Mutating a nanobody against a Reichenbachiella luciferase family protein

Target, a luciferase family protein from Reichenbachiella sp.: MPSTLLKISPNLRIKVLILLVFLTGVSCSSKDEPPINDGDVVEPLQYVELPVRSDAIPETTTGIPHQQIDVDLVPEVNDEMFRRVYSLPGVENRASVVAPWQALWLTEDLNIGVPDAIIGDREFAHIHADGSLHIFLEPDRALAAIEAGWAVLHPFAVQRLDGYDGFIMLYTPQSIDELNITFQLIVDGYNYVTVQRILATDYYN

Starting nanobody binder, numbered sequentially along its chain: QVQLQESGGGLVQAGGSLRLSCAASGSITSGDIVGWYRQAPGKQREFVAISVLTDSEYAGSVKGRFTISRDNAKNTVYLQMNSLEPEDTAVYYCNVIIGKKLYWGQGTQVTVSA

A model of the two together, with the target as the first chain:
Amino acid sequence: MPSTLLKISPNLRIKVLILLVFLTGVSCSSKDEPPINDGDVVEPLQYVELPVRSDAIPETTTGIPHQQIDVDLVPEVNDEMFRRVYSLPGVENRASVVAPWQALWLTEDLNIGVPDAIIGDREFAHIHADGSLHIFLEPDRALAAIEAGWAVLHPFAVQRLDGYDGFIMLYTPQSIDELNITFQLIVDGYNYVTVQRILATDYYN
Amino acid sequence: QVQLQESGGGLVQAGGSLRLSCAASGSITSGDIVGWYRQAPGKQREFVAISVLTDSEYAGSVKGRFTISRDNAKNTVYLQMNSLEPEDTAVYYCNVIIGKKLYWGQGTQVTVSA
């Protein structure tokens, strides 16, 4: 039975998002900005609730190169991840502009609605040899992923470099169940940067 | 609009050294991301080195031989290339990321003869 109701992410003390329905008594100056800069009204992103990751959280380096320590990919899971991410509309496999890795590259026919969610040129994410990824998410969503054990801040975000607040590593999925969550987070980044509203579950097969 | 100009390329024998420079027309601060890339004929552009603040990362094929550095007072980025090999032959490009905008240089040719 598909769930059409998404939990609104709890406010973790970062920003007030535009609510579809305002209750009386919530009228302070809102700084909510829609995730788009187009003239059309776009509904705010609604995020699927994240389960807490049951696997141990990998250790990573704290600088550059930002890498997981002692994590091996599972080939069948990694192959399925590649199949899913490169079946997203307008996502091509090209060489990363910032690292010796494979990029998730947005084709020219896609709008980049959130330029701050771009790593460089049209690359919004890249996949390392060990199956981990660097990606931008909306900052509150990035925090939710970190708190649930799916991600860690990139060193640029730790250092508070301007424009890197939502820049994270997604840990290598070790099973199809984990990939379903990791892929949901990748689609969240895709929807954020392109101002699209695609469903991750449409790409499982 | 920032413009970048590389210099210092040329012909060098294997085992030799070169120092590439990249002059920027605008200010570079320590928080800006600077990098070097290279492209051999018929190949894709590949990563060589990146630097931000005190951190650096290098492609495996150049680690230990190449060193990225910068002089922010001169708005200049450097690549010191030691122990050059014929496989290092390429056009070398610098780039910078300033305020999430990516700027590229025009490139300088490095040719390493056997």
């Amino acid at each position: 039975m598909p769930s059409t109701l998404l939990k609104i992410s709890p406010n973790l003390r970062i920003k007030v998002l535009i609510l579809l329905v305002f209750l009386t008594g919530v009228s302070c100056s809102s700084k909510d900005e829609p995730p788009i800069n187009d003239g059309d009204v776009v509904e705010p992103l609604q995020y699927v609730e994240l389960p807490v990751r049951s696997d141990a959280i990998p250790e990573t380096t704290t600088g550059i190169p930002h890498q997981q320590i002692d994590v091996d990919l599972v080939p069948e899971v990694n192959d399925e991840m590649f199949r899913r991410v490169y079946s997203l509309p307008g996502v091509e496999n090209r060489a990363s502009v910032v690292a010796p890795w494979q990029a998730l590259w947005l084709t020219e026919d896609l709008n980049i609605g959130v330029p701050d969610a771009i790593i460089g040129d049209r690359e919004f994410a890249h996949i390392h040899a060990d199956g981990s990824l660097h990606i931008f998410l909306e900052p509150d969503r990035a925090l939710a992923a970190i708190e649930a054990g799916w991600a860690v801040l990139h060193p640029f975000a730790v250092q508070r470099l301007d424009g890197y607040d939502g820049f994270i590593m997604l840990y290598t999925p070790q099973s199809i169940d984990e990939l379903n969550i990791t892929f949901q987070l990748i689609v969240d980044g895709y929807n954020y940067v392109t101002v699209q509203r695609i469903l991750a579950t449409d790409y499982y097969n | 609009q920032v413009q970048l100009q590389e210099s210092g390329g040329g012909l060098v024998q294997a085992g030799g050294s070169l120092r590439l420079s990249c002059a920027a027309s605008g200010s570079i601060t320590s928080g800006d991301i600077v990098g070097w890339y290279r492209q051999a004929p018929g190949k894709q552009r590949e990563f060589v080195a990146i630097s931000v603040l005190t951190d650096s990362e290098y492609a495996g094929s150049v680690k230990g031989r190449f060193t990225i550095s910068r002089d922010n007072a001169k708005n200049t980025v450097y690549l010191q290339m030691n122990s050059l090999e014929p496989e290092d032959t390429a056009v070398y490009y610098c780039n910078v990321i300033i305020g999430k905008k990516l700027y590229w240089g025009q490139g300088t040719q490095v040719t390493v003869s056997a």

All structures and binding effects here are predictions from modelled interfaces, not measurements.

1. Q: Which better describes the D55N, I97F candidate: a stronger predicted binder than the starting design, or a weaker one? A: A weaker one, so the start remains the running best. In CDR3, I97 only grazes target V98 and Y164, whereas F97 rests against V98 and I119. In CDR2, N55 meets target P65 but gives up the aspartate's contact with I64 and hydrogen bond to Q159. The binder shifts, and its I33 leaves target F156 and Y164. These losses may outweigh the gains.

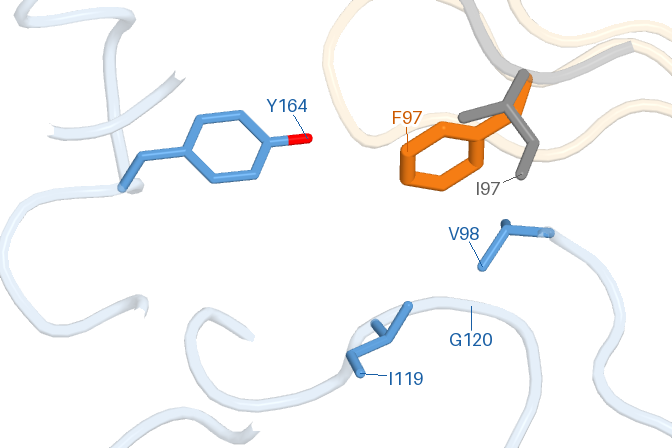
I97F near target V98, I119 and Y164, with the old binder laid onto the new pose (old side chain gray, new orange, target residues blue). The close-ups each come from a single predicted structure, whose polar contacts are dashed; the description keeps to bonds found in a majority of the models.

2. Q: S56T: keep or toss, going by predicted binding? A: Either; binding is about the same, and S56 stays. This CDR2 serine brushes target I64, and threonine brushes both I64 and P65. An extra methyl group probably counts for little at such a distance.

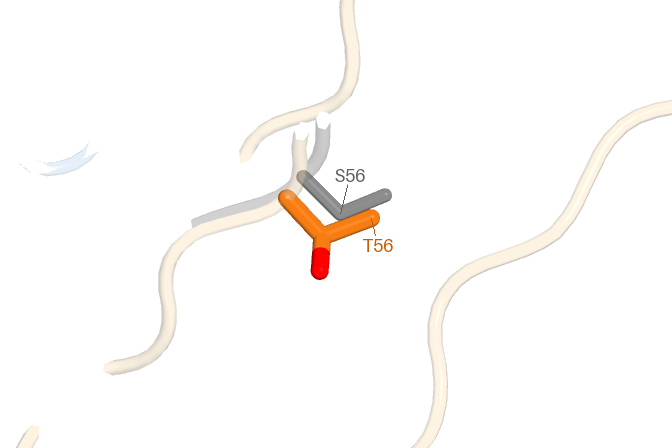
S56T, with no target residue close enough to draw.

3. Q: Describe the predicted binding consequence of L53N with I97L. A: Improvement. It is large, and this candidate becomes the running best. L97 settles against target V98, which isoleucine only skims, while N53 in CDR2 trades contact with target Q159 for a light touch on I64. As the pose shifts, binder Y37 gains a hydrogen bond to the target's S96 backbone, I50 meets target V98, and V52 meets target I64. Some contacts go, including binder K100's bond to the target's G163 backbone. A closer fit around V98 plausibly helps, but this candidate cannot divide the credit.

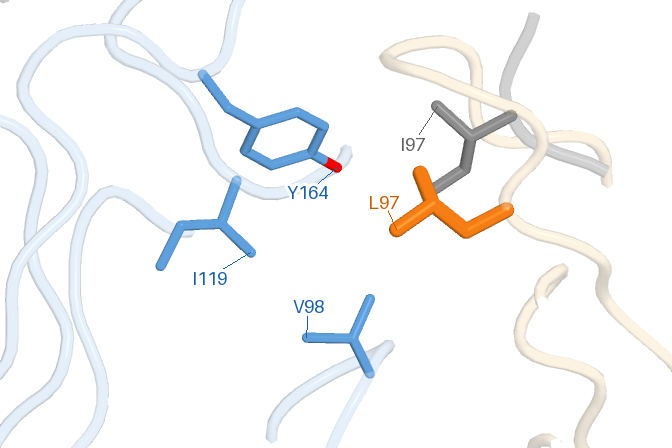
I97L with target V98, I119 and Y164.

4. Q: Do V52S and E57L improve modelled complementarity with the target? A: No, predicted binding worsens greatly. Both CDR2 positions keep their partners: S52 still touches target I64, and L57 adds target W101 to the existing P100 contact. Serine offers I64 less nonpolar surface than valine does, which may matter, but the contacts alone do not explain the drop.

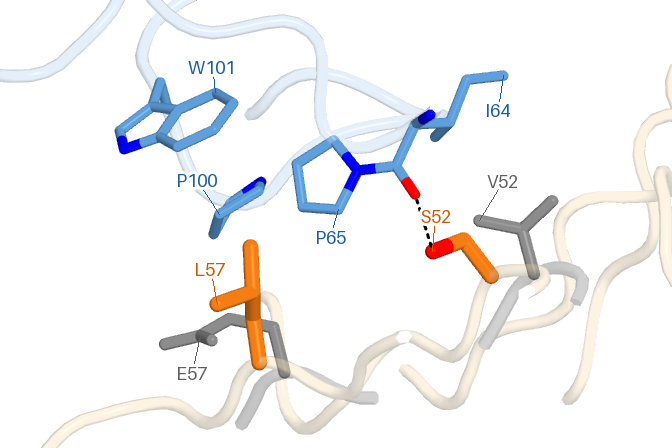
V52S and E57L with target I64, P65, P100 and W101.

5. Q: Is the V52R, G99M candidate predicted to bind more strongly or more weakly than the running best? A: Far more weakly. R52 still reaches target I64, but in CDR3 the backbone hydrogen bond from G99 to target Y164 disappears, and M99 finds no lasting partner. The binder moves: its K100 bonds to the backbone of target G163 instead of I118, and its W104 loses a hydrogen bond to target D121. Either bulkier side chain could be responsible.

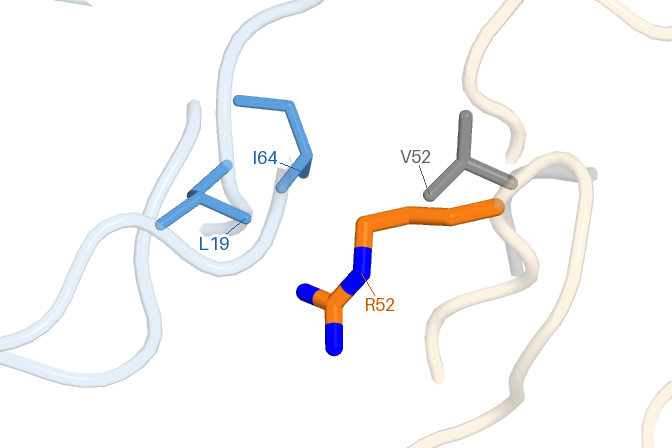
V52R with target L19 and I64, the old binder laid onto the new pose.

6. Q: I33V with D55K: keep or toss, as far as predicted binding goes? A: Either; little changes, and the running best stands. In CDR1, valine grazes target V98 just as isoleucine does. K55 lies against target P65 as the aspartate does, suggesting that this contact is indifferent to charge.

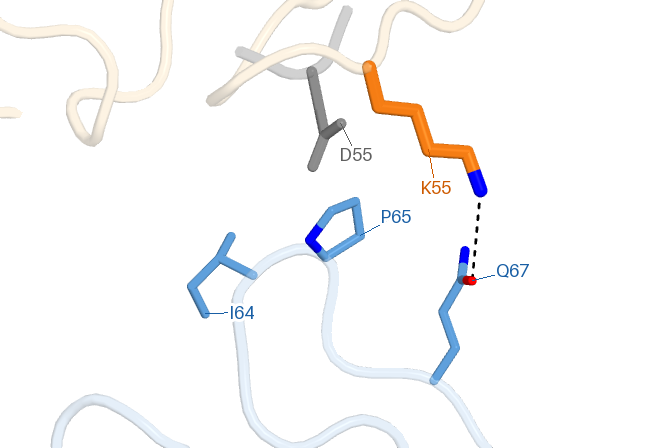
D55K with target I64, P65 and Q67.

7. Q: What is the expected effect of L97Y with L102Y on binding? A: Decline. It is steep, and the candidate cannot be reliably placed on the target. In the running best, these CDR3 leucines flank one patch, with L97 against target V98 and L102 against V97, G120 and D121. Two large rings with polar tips may not fit there.

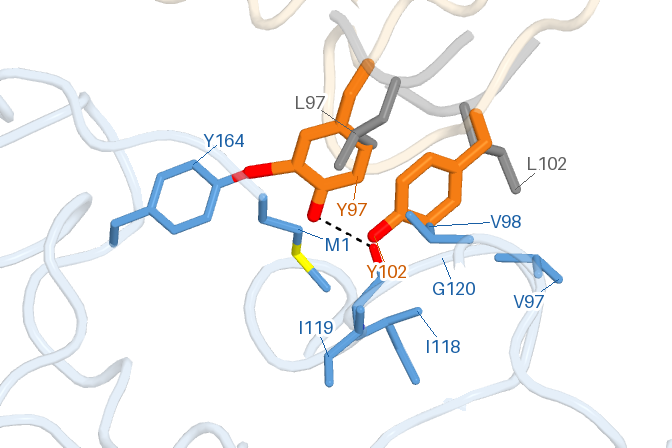
L97Y and L102Y with target V97, V98, I119, G120 and Y164.

8. Q: Do I33V and V52L improve the modelled fit to the target? A: No, predicted binding is much worse. V33 now meets target F156 instead of grazing V98, and L52 adds F156 to its I64 contact. These added contacts do not explain the loss. Since I33V is tolerated in candidate 6, suspicion falls on the longer side chain at 52, though neither mutation is tested alone.

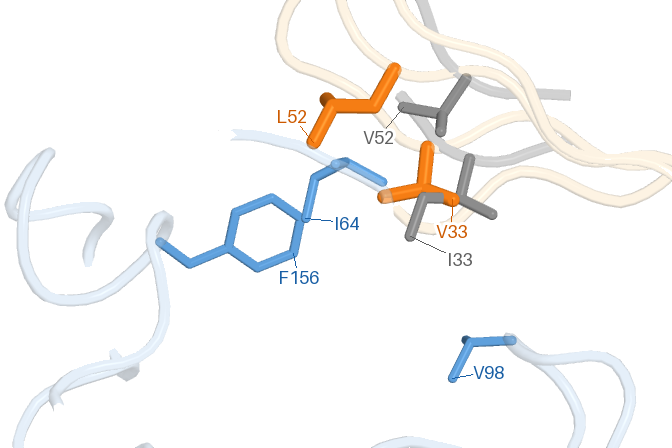
I33V and V52L with target I64, V98 and F156.

9. Q: Which better describes the L97I, L102V candidate: a stronger predicted binder than the running best, or a weaker one? A: A much weaker one. I97 loosens the hold on target V98, only skimming it, I119 and Y164. The shorter V102 keeps target G120 and D121 but misses V97. The pose shifts, and binder Y37 loses its bond to target S96. Both new residues branch close to the backbone and may lack leucine's reach.

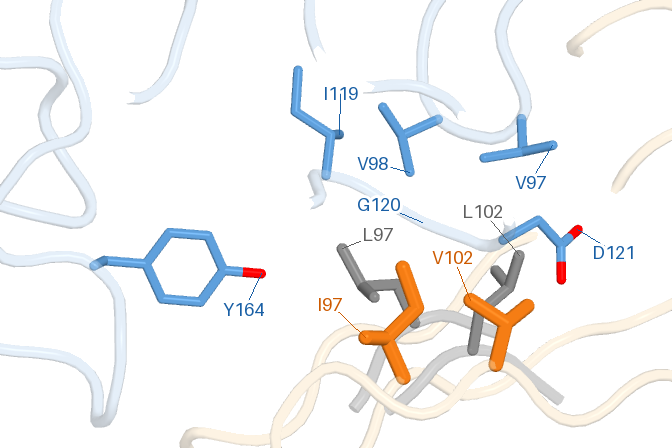
L97I and L102V with target V97, V98, I119, G120, D121 and Y164.

10. Q: L97D: keep or toss, on predicted binding? A: Toss; it worsens sharply. Aspartate exchanges the contact with target V98 for a hydrogen bond to Y164. The binder shifts toward target L161, and its Y37 loses both bonds to the target's S96 and V97 backbone. One polar link seems poor compensation for a nonpolar fit.

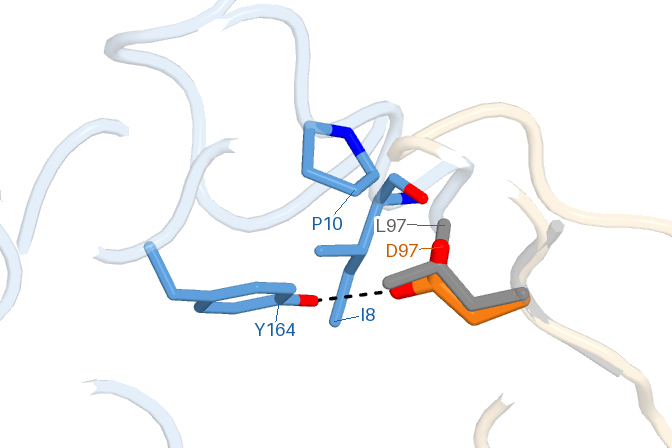
L97D with target I8, P10 and Y164, the old binder laid onto the new pose.

11. Q: Give the predicted binding consequence of K101E. A: Improvement. This candidate becomes the running best. Neither lysine nor glutamate at this CDR3 position keeps up any contact with the target, so contacts do not explain the gain. The charge reversal might act on the loop's shape or through longer-range electrostatics.

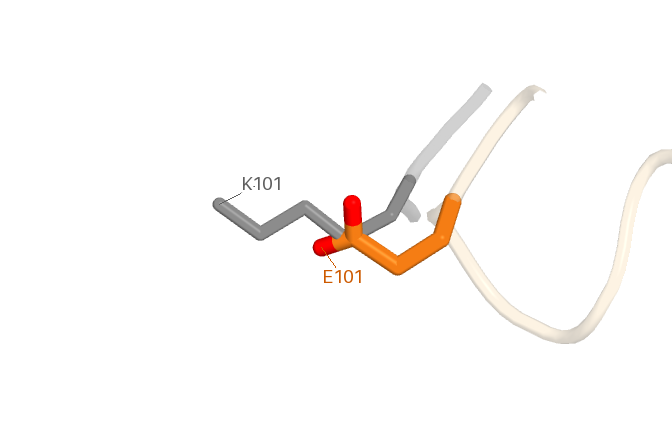
K101E, with no target residue near enough to draw.

12. Q: Does L97I improve modelled complementarity at the interface? A: No, predicted binding falls a long way. Isoleucine again only skims target V98, I119 and Y164. Despite some new contacts elsewhere, binder Y37 and N53 lose hydrogen bonds to the backbone of target S96 and I64, respectively. This lone reversal supports a real contribution from leucine in candidate 3, and since the two residues are isomers, shape is the likely reason.

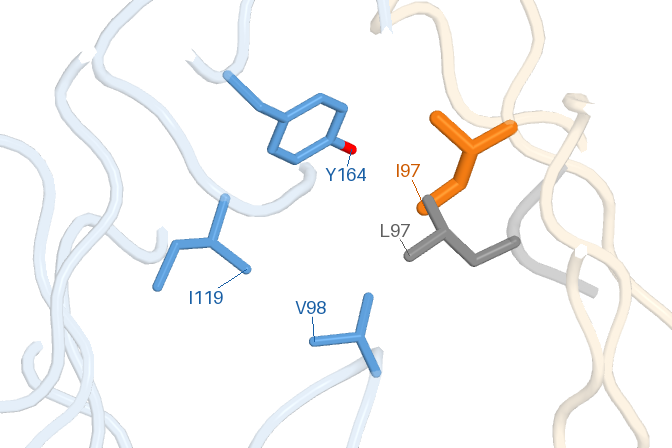
L97I with target V98, I119 and Y164.

13. Q: Is L97P expected to bind more strongly or more weakly than the running best? A: Far more weakly, and no dependable bound arrangement emerges. Proline probably cannot reach target V98 as leucine does, and its ring may distort the base of CDR3.

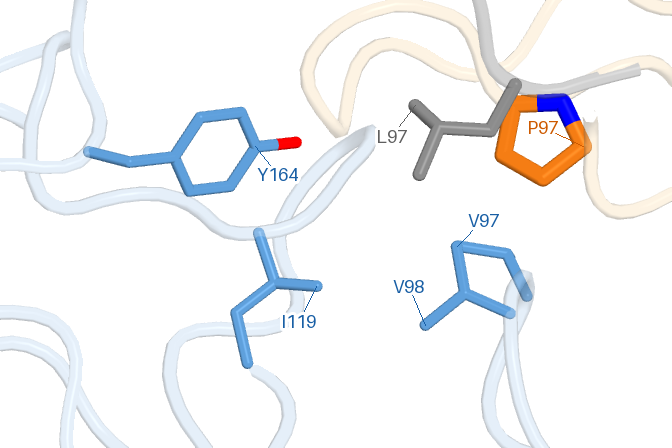
L97P laid onto the earlier design's pose, with target V97, V98, I119 and Y164.

14. Q: G99F: keep or toss, judging by modelled binding? A: Toss; it is much worse. F99 retains the backbone bond to target Y164 and adds contact with L161, while binder R45 gains a salt bridge to target D121. These gains leave the decline unexplained. CDR3 may need glycine's small size or backbone freedom here, which would also fit candidate 5.

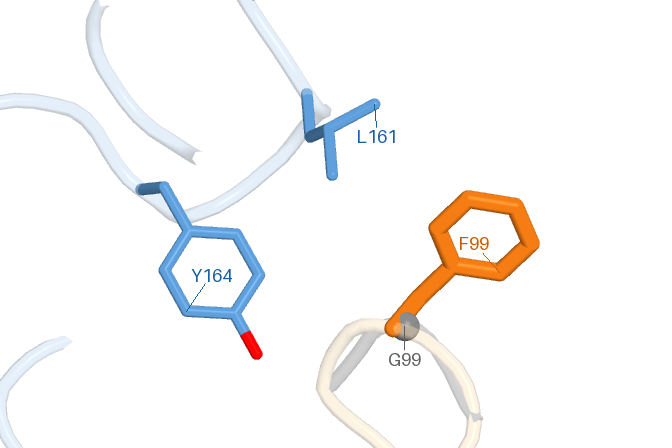
G99F with target L161 and Y164.

15. Q: What verdict describes the predicted effect of L97R on binding? A: Decline. It is a large one. Arginine forms hydrogen bonds to target Y164 and the I119 backbone but abandons V98. In the shifted pose, binder I50 leaves target V98 and A99, and Y37 loses its bond to target S96. As with aspartate, polar links appear unable to replace leucine's fit.

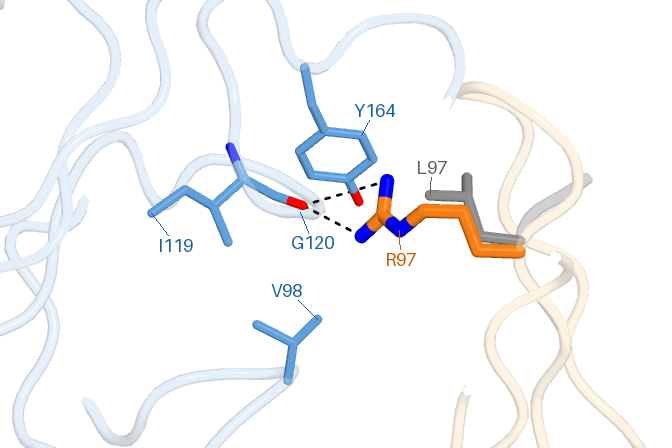
L97R with target V98, I119, G120 and Y164, the old binder laid onto the new pose.

16. Q: Do G99N and K100V improve the modelled match to the target? A: No, predicted binding worsens greatly, with no trustworthy pose. In the running best, G99 bonds to target Y164, while K100 bonds to the backbone of target D116 and I118 and lies against D116, F136, G163 and Y164. Valine lacks lysine's length and amino group, though losing the glycine could also be the cause.

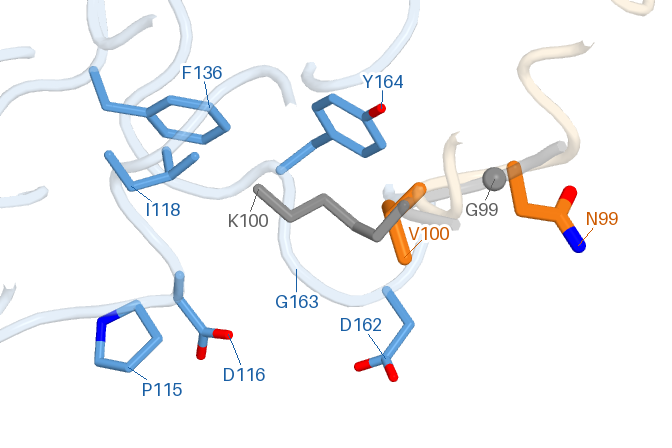
G99N and K100V laid onto the earlier design's pose, with target D116, I118, F136, G163 and Y164.

17. Q: Which better describes the K100I, L102M candidate: a stronger predicted binder than the running best, or a weaker one? A: A far weaker one, whose placement on the target is uncertain. Isoleucine's side chain cannot supply lysine's hydrogen bonds to the backbone of target D116 and I118, and flexible methionine may fit target V97, G120 and D121 less snugly than leucine. Losing K100 is common to this candidate and the previous one, but neither isolates it.

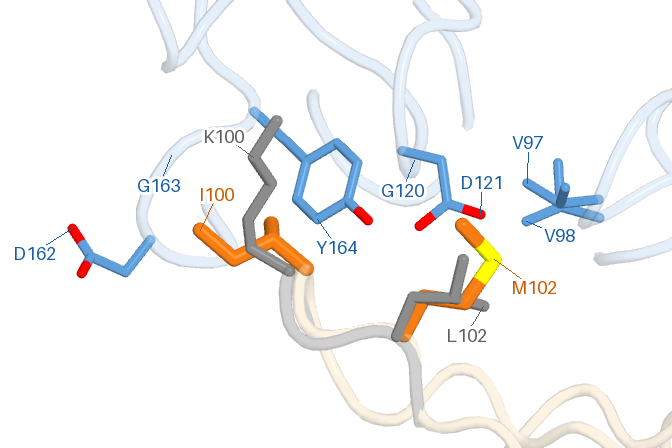
K100I and L102M laid onto the earlier design's pose, with target V97, G120, D121, G163 and Y164.

18. Q: N95D: keep or toss, in terms of predicted binding? A: Toss; it drops substantially. At the start of CDR3, N95 forms a hydrogen bond to the target's V97 backbone, whereas D95 merely brushes that residue. Binder W104 also loses its bond to target D121. Aspartate has nearly the same shape but lacks the amide's hydrogen donor, which probably accounts for the missing V97 bond.

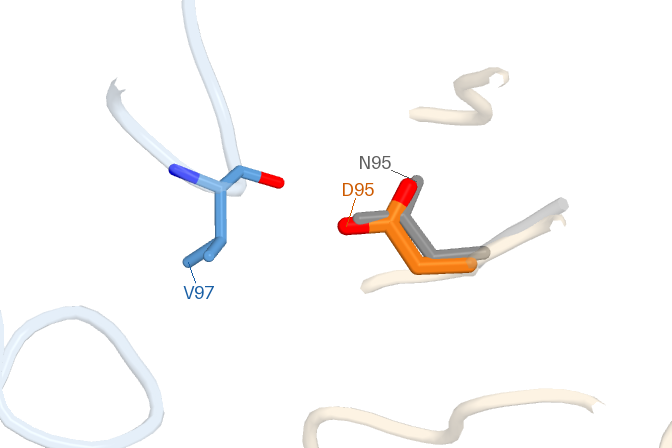
N95D with target V97.

The overall best design carries L53N, I97L and K101E. It is predicted to bind far better than the start, with a confidently modelled interface.

Final sequence: QVQLQESGGGLVQAGGSLRLSCAASGSITSGDIVGWYRQAPGKQREFVAISVNTDSEYAGSVKGRFTISRDNAKNTVYLQMNSLEPEDTAVYYCNVLIGKELYWGQGTQVTVSA

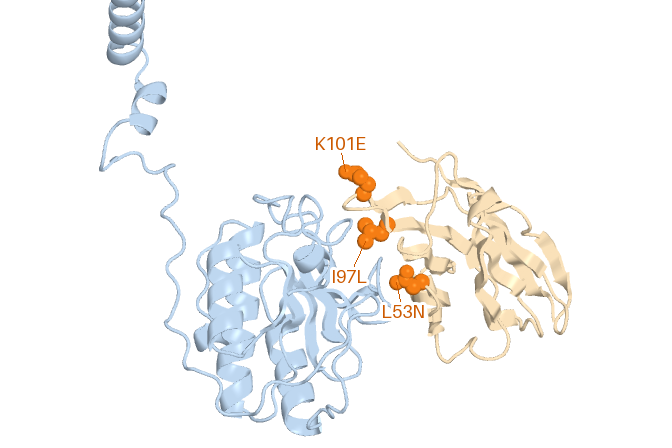
The final complex, with the target pale blue, the binder pale orange and side chains that differ from the start as orange spheres.

The predictions favor a binder that grips the target's S96 to P100 stretch with both nonpolar contacts and backbone hydrogen bonds. Binder L97 and I50 cover target V98, binder L102 and W104 cover V97, and binder F47 and E57 meet P100. Binder Y37 and N95 supply the hydrogen bonds. Leucine is preferred at 97 over every alternative tried, and asparagine at 95 over aspartate.

Around this core, the predictions favor glycine at binder position 99, bonded to target Y164, and glutamate over lysine at 101, for reasons the contacts do not reveal. The long hydrogen-bond donor K100 by target D116 and I118, the compact V52 by target I64 and P65, and the nonpolar L102 also look worth keeping, although they are only ever changed in pairs. Binder N53 adds a bond to the target's I64 backbone, while positions 33, 55 and 56 seem more tolerant. The changes to avoid are charge, rings or branching next to the backbone at 97, bulk at 99, and extra contacts bought at the cost of the fit around target V97 and V98.